Sequence edits to a nanobody against an Immunity protein 63 domain-containing protein

The target is an Immunity protein 63 domain-containing protein from Actinomycetes, possibly a single domain of it.

Target sequence: MTTISNDKFIEAVVSAAHRKVIELSEEHIFFNGPDPQVMIHIWRKDGFYFSGTSERSYRPGGEIRANDLTTVKQWLVMELFDHLRLSLHLEDIGIAFRWLSPAPHWSQDLETGELLYEGSSTGIIADISTRAALNLPWFMKHSPERLFEIAHIESTKEVCQALFGMPRVPFAKPTDRQE

Starting nanobody, numbered sequentially like the target: QVQLQESGGGLVQAGGSLRLSCAASGGTSSIDYMAWFRQAPGKAREFAAGIDTRDGSTDYEDSVKGRFTISRDNAKNTMYLQMNSLKPEDTAVYYCAAALVTFKSGIRRRKLYDYWGKGTQVTVSS

Structure prediction before any mutation:
């Protein structure tokens, strides 16, 4: 059984971002993000997979709770997407700190943070104050491996077409913002 | 896997004090945060007080701030709620709850808690 600390995909993505995975345990890793004061964490507890960040400490604040490591891998590629492209000497697409419009058919229960697909629970909780709440569903349309491949496409127009189904990033409109 | 058991509830006169305990067992090292919720008759279950198991930081709902004190004995995996200056409006079933993760937006909403005790009744007579 693969543990968090020995997952080859996570290692490959983090290495491509010119960062080094640090193991706290077999089921908890972190690495410095694009901002070196922010540590990005992936961990597992009681059958759930988590992702999130910490600043100035090793105690992460949660962004995602999921039933499947696949979701957290999609989050990882999303979080690092612009940085990966810059590390590959490609133009970023400008999503690092931006909210996207809600993905078609996706919504969030604002009381629980649960992500809903066509009104039904997915078992995924996203922190309501972080951009993962709106952005992650766009990335969940693709396998983690496909997302990593998309990050290598030279043309930003083609990246957006592959990733979002349109030639530009679907940035949030004023009417799309959550309170 | 994690099991929570409350004790210490009862009947008390207004102005009095009670101390609630919540004993945790079964995989407790994975718990990030513990809290007391309460449910008054005819009302929703609401956050009262919480404590981060990692650094001991605390959070209190406004109506209990200054009167209730939450604490935790890490060696015994037991959380306590010292309730002073009790009022009739504090009458409720008090629930112990535990969460595997502390979300960045906060952790006051009951559905963010993964494990729950069965509750203990606190009744404050006027």
């Amino acid at each position: 059984m693969t543990t968090i600390s020995n997952d080859k995909f996570i290692e490959a993505v983090v290495s491509a971002a010119h960062r080094k995975v640090i193991e706290l345990s077999e089921e908890h890793i972190f690495f410095n993000g694009p901002d070196p004061q922010v540590m990005i964490h992936i961990w597992r507890k009681d059958g759930f997979y988590f992702s999130g960040t910490s600043e100035r400490s090793y105690r992460p604040g949660g962004e995602i709770r999921a039933n499947d490591l696949t979701t957290v891998k999609q989050w990882l590629v999303m979080e690092l997407f612009d940085h990966l492209r810059l590390s590959l000497h490609l133009e970023d697409i400008g999503i690092a700190f931006r909210w996207l419009s809600p993905a078609p058919h996706w919504s969030q229960d604002l009381e629980t943070g649960e992500l809903l697909y066509e009104g039904s629970s997915t078992g995924i909780i996203a922190d309501i104050s972080t951009r993962a709440a709106l952005n992650l569903p766009w990335f969940m349309k693709h396998s983690p491996e496909r997302l990593f491949e998309i990050a290598h496409i030279e043309s930003t127009k083609e990246v957006c077409q592959a990733l979002f189904g349109m030639p530009r990033v679907p940035f949030a409109k004023p009417t799309d913002r959550q309170e | 896997q994690v099991q929570l058991q409350e004790s210490g509830g009862g009947l008390v006169q207004a102005g009095g004090s009670l101390r609630l305990s919540c004993a945790a067992s079964g995989g407790t090292s994975s718990i990030d945060y513990m809290a007391w919720f309460r449910q008054a008759p005819g009302k929703a279950r609401e956050f009262a007080a919480g404590i981060d198991t990692r650094d001991g930081s605390t959070d209190y709902e406004d109506s209990v701030k200054g009167r209730f004190t939450i604490s935790r004995d890490n060696a015994k995996n037991t959380m306590y709620l010292q309730m002073n200056s009790l009022k009739p409006e504090d009458t409720a079933v008090y629930y112990c709850a535990a969460a595997l993760v502390t979300f960045k937006s906060g952790i006051r909403r009951r559905k963010l808690y993964d494990y729950w005790g069965k509750g203990t009744q606190v009744t404050v007579s006027s």

All structures and effects of edits described here are inferred from computer predictions, and none is measured.

1. D114E is predicted to be strongly unfavorable for binding. In the starting design, D114 in the binder's CDR3 forms a salt bridge with R65 on a target strand. Glutamate keeps the charge but reaches one carbon farther, and the mutant has no reliable docked structure. Charge alone is evidently not enough, and the shorter aspartate may place it better. The starting sequence remains the best design so far.

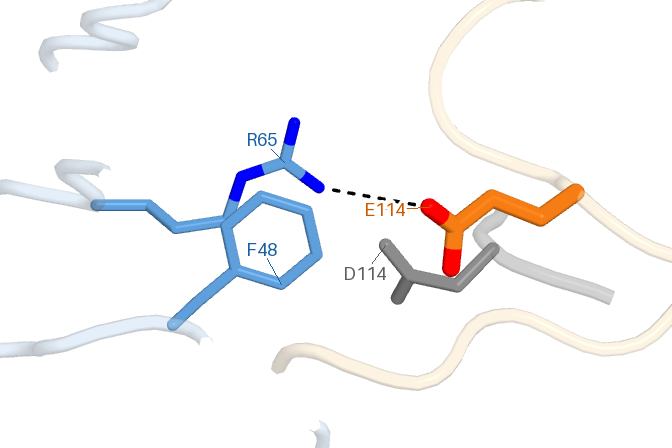
D114E is shown near target F48 and R65, with the old side chain in gray, the new one in orange and target residues in blue. Only one of the repeated predictions is pictured each time, with dashes for its possible hydrogen bonds; a bond that most other predictions lack is treated as absent in the text.

2. Carrying L100Y, the binder is expected to attach much less firmly than the best design so far. L100 in CDR3 lies against target D46, F48 and F50, while its backbone hydrogen-bonds to target K45. An aromatic ring might seem a natural partner for phenylalanines, but the mutant cannot be placed with confidence. Tyrosine is probably too bulky for this spot, and leucine stays.

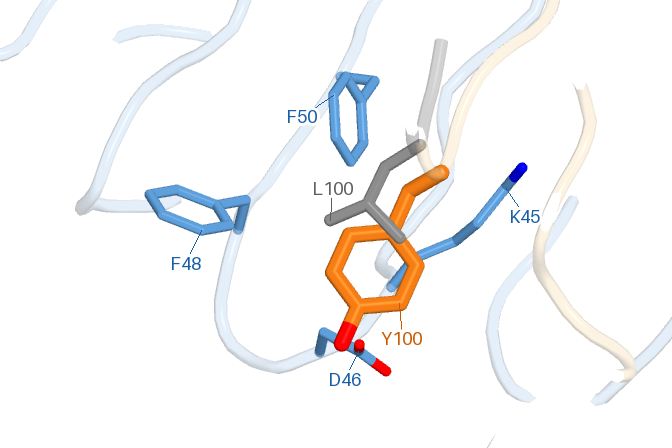
L100Y, laid onto the earlier design's pose, is shown with target K45, D46, F48 and F50.

3. For S30F+R54I+K104V, predicted affinity is far lower than for the best design so far. Binder S30 in CDR1 hydrogen-bonds to target K45 and D46, and R54 in CDR2 to the backbone of target P60. K104 in CDR3 makes a salt bridge with target E63 and a hydrogen bond with target T53. Hydrophobic replacements cannot supply such polar side-chain interactions, and no dependable complex emerges. The loss cannot be assigned to any one edit, and all are dropped.

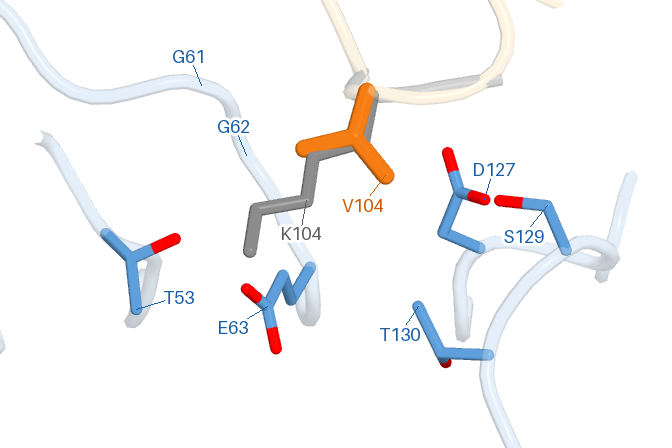
K104V is shown among target T53, G61, G62, E63 and D127.

4. L112Y is computed to be highly unfavorable for binding. Binder L112 in CDR3 only grazes target T112 and I125, and with tyrosine the binding arrangement becomes uncertain. Such faint contacts do not explain so large a loss, though a big ring might crowd the interface or disturb the loop. The edit is discarded.

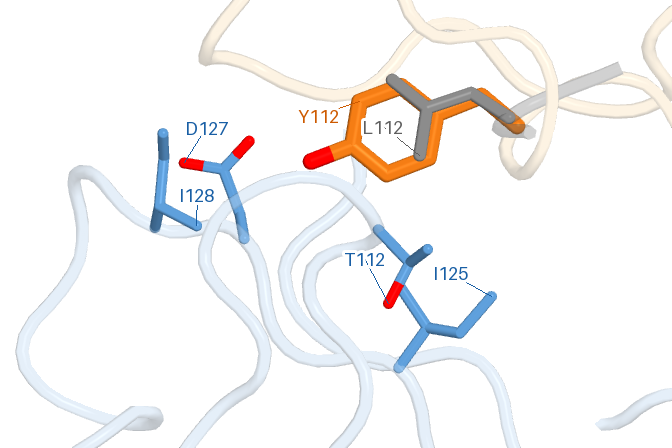
L112Y is shown with target T112, I125, D127 and I128.

5. With Y115H, the binder is predicted to hold the target much more weakly. Y115 in CDR3 hydrogen-bonds to D46 in a target loop. Histidine can also donate a hydrogen bond, but it is shorter and may not reach the carboxylate. The mutant lacks a trustworthy pose, and tyrosine is retained.

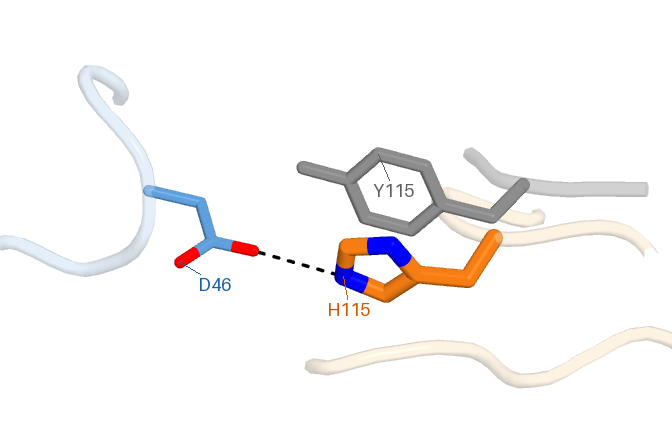
Y115H is shown beside target D46.

6. L100I+K104Q+R109I has plainly lower predicted affinity than the best design so far. Within CDR3, isoleucine changes the shape presented to target F48 and F50, glutamine removes the charge paired with target E63, and R109I replaces an arginine that brushes target L110 and E111. Losing positive charge near glutamates is a plausible cost, but no convincing complex is available to separate the effects. None of these edits is kept.

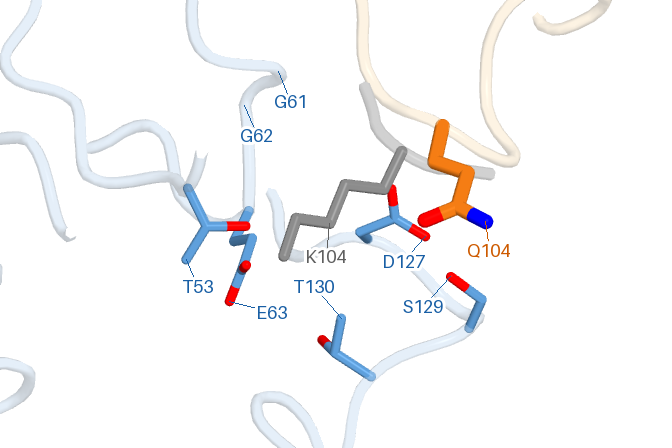
K104Q is shown with target T53, G61, G62, E63 and D127.

7. S30E+K111R+D114V is predicted to be very unfavorable for binding. S30E brings an acid to where the binder's serine bonds with target D46, itself acidic. K111R keeps the charge of a CDR3 residue resting on target T112, while D114V removes the partner of target R65. The mutant does not dock reliably. Repulsion and a lost salt bridge are both possible causes, so this says little about K111R itself. The starting sequence still leads.

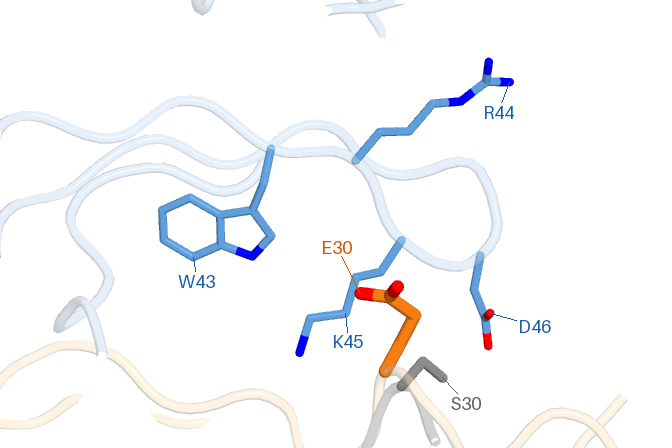
S30E, overlaid on the earlier design's pose, is shown with target W43, R44, K45 and D46.

8. Carrying D55T, the binder is expected to attach far less firmly. D55 in CDR2 sits against R59 in a target loop and forms a salt bridge with it. Neutral threonine cannot replace that pairing, and no confident placement is found. This suggests that negative charge near the target's arginine matters, and aspartate stays.

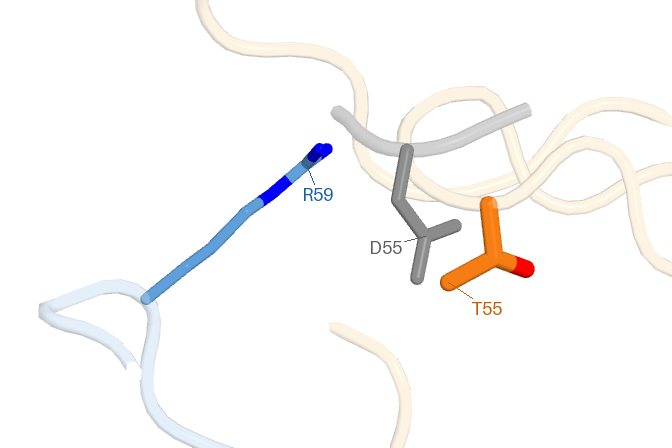
D55T is shown next to target R59.

9. R54Q+T102V has plainly higher predicted affinity than the best design so far. Binder R54 holds a positive charge close to target R59. Glutamine still lies against that arginine without repelling it, although the hydrogen bond to target P60 is lost. In CDR3, V102 preserves threonine's backbone-to-backbone hydrogen bond with target G62, which needs no hydroxyl. Elsewhere, binder D52 gains a salt bridge with target R59, and binder V101 and F103 pick up target W43 and I64, respectively. Relief of repulsion is an attractive explanation, but neither edit is tested alone. Both are carried forward.

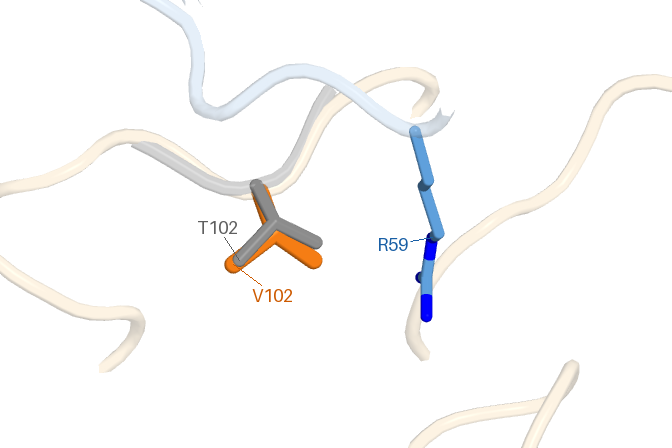
T102V is shown with target R59.

10. D32P+L100W is computed to be strongly unfavorable for binding relative to the new best design so far. D32 in the binder's CDR1 forms a salt bridge with target K45. Proline removes the charge and constrains the backbone, while tryptophan puts an even larger ring where tyrosine fares poorly in mutant 2. Either could account for the absence of a well-defined complex, and neither is adopted.

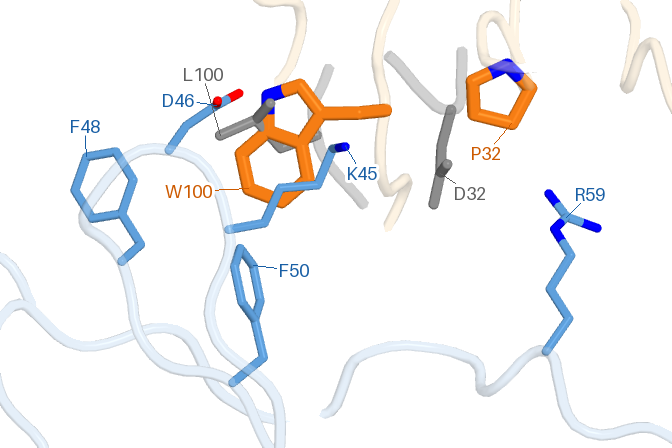
D32P and L100W are shown with target K45, D46, F48, F50 and R59.

11. With Q54Y, the binder is predicted to attach plainly more firmly. Like glutamine, tyrosine at this CDR2 position rests against target R59. Its flat ring may suit the arginine better, since aromatic faces interact favorably with guanidinium groups. Binder D32 now also touches target R59, while the recently gained contacts with target W43 and I64 disappear, so the improvement does not seem to depend on them. This single edit joins T102V in the best design so far.

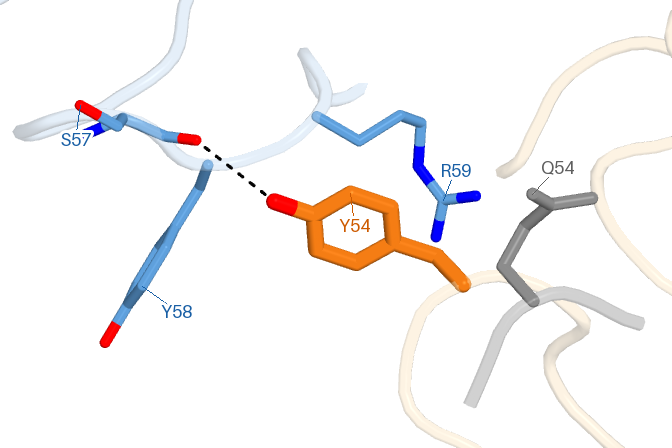
Q54Y is shown with target S57, Y58 and R59.

12. For S29I+L100I, predicted affinity is similar to that of the best design so far. S29 in the binder's CDR1 has no consistent target contact, whereas I29 lies against target K45 and D46. Binder I100 reproduces leucine's backbone hydrogen bond to target K45 and its packing with target K45, D46 and F50. Small gains elsewhere, including binder V101 against target W43, bring no net benefit. Position 100 thus appears to tolerate an aliphatic residue of the same size, which hints that the other edits cause the loss in mutant 6. The pair is not kept.

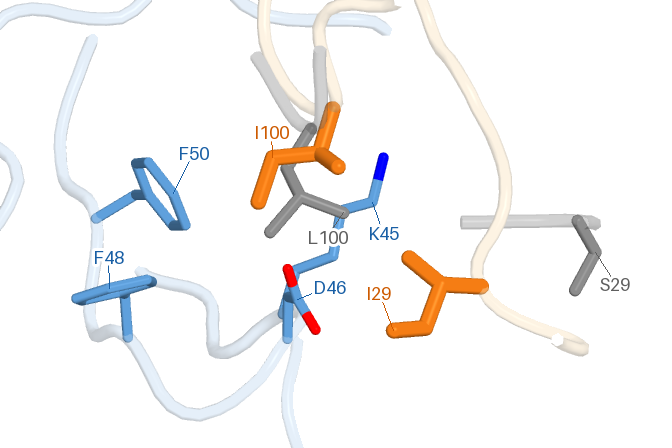
S29I and L100I are shown with target K45, D46, F48 and F50.

13. S29I alone is predicted to be about neutral for binding. This time the isoleucine, like the serine, makes no persistent contact with the target, and the only addition is binder V102 touching target R59. The packing at position 29 in mutant 12 therefore looks incidental. Serine stays.

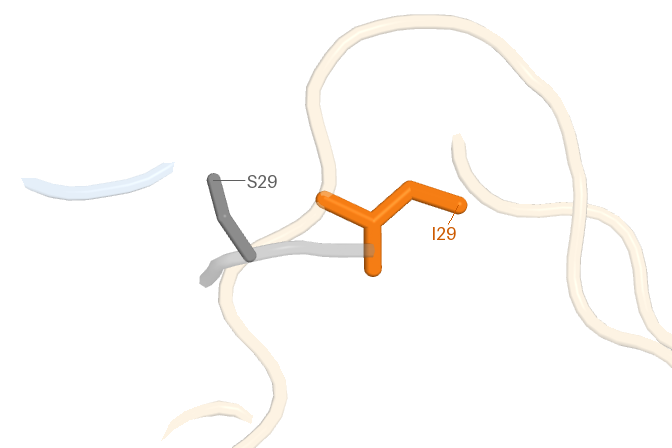
S29I is shown with the old binder laid onto the new pose, and no target residue is near enough to be drawn.

14. Carrying G106L+K111R+L112V, the binder is expected to attach much more firmly. All of these edits lie in CDR3. G106 has no steady contact, but leucine reaches target G113 and I128, adding nonpolar packing. K111 rests only on target T112, whereas arginine extends to target I125 and forms a salt bridge with target E114, despite approaching the like-charged target R65. Binder V112 remains marginal, just skimming target I125.

The rest of the loop adjusts. Binder V101 regains target W43, F103 trades target I125 for F50 and I64, and K104 lets go of target T53 and G61. The new packing and salt bridge are likely contributors, but no edit is isolated. K111R also appears in mutant 7, a reminder that a poor combination need not condemn each member. The whole set is carried forward.

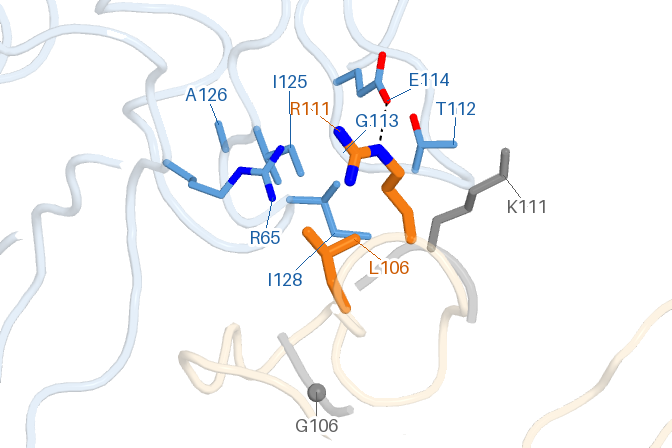
G106L and K111R are shown with target R65, T112, G113, E114, I125 and I128.

15. D32N+L106R has far lower predicted affinity than the best design so far. Binder D32 now forms salt bridges with both target K45 and R59, which asparagine cannot do despite its similar shape. L106R puts a long, charged side chain where leucine meets target G113 and I128. The mutant has no reliable pose, and either change could be responsible. Both are rejected.

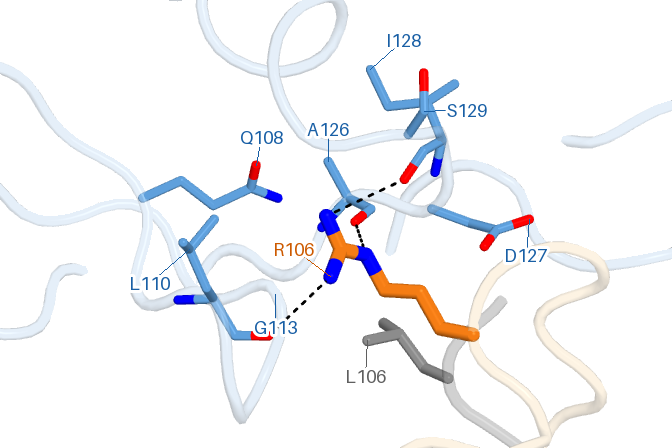
L106R is shown with target L110, G113, A126, D127 and I128.

The best design overall is mutant 14, which differs from the start by R54Y+T102V+G106L+K111R+L112V. It has a confidently modelled interface and is predicted to bind far better than the starting nanobody.

Final sequence: QVQLQESGGGLVQAGGSLRLSCAASGGTSSIDYMAWFRQAPGKAREFAAGIDTYDGSTDYEDSVKGRFTISRDNAKNTMYLQMNSLKPEDTAVYYCAAALVVFKSLIRRRRVYDYWGKGTQVTVSS

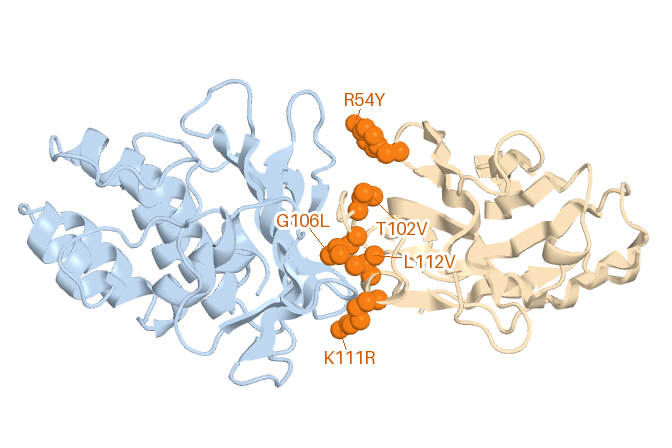
The whole final complex is shown with the target in pale blue, the binder in pale orange and the side chains that differ from the start as orange spheres.

Against this target, the predictions favor acidic binder residues facing its basic ones: D32 for target K45 and R59, D52 for target R59, and D114 for target R65. Binder D55 also seems worth keeping, although its salt bridge is absent from the final model. At binder position 54, beside target R59, tyrosine is preferred to glutamine, and a positive charge looks undesirable. Target D46 suits the hydrogen bond from binder Y115, and target K45 bonds to the binder's backbone at S30 and L100.

CDR3 carries most of the modelled interface. The predictions favor leucine or isoleucine at 100, with nonpolar V101 and F103 covering target W43, F50 and I64. Binder V102 and K104 contribute backbone hydrogen bonds to target G62 and D127, respectively, and S105 bonds to the target loop from D127 to S129. Leucine at 106 suits target I128, while binder R109 and R111 pair with target E111 and E114, although the evidence for these comes only from contacts and combined edits.

The predictions disfavor large rings at binder positions 100 and 112, and even the conservative-looking D114E and Y115H. Combinations that replace binder S30, D32 or K104, or put arginine at 106, also fare poorly, so those changes are best avoided until tested singly.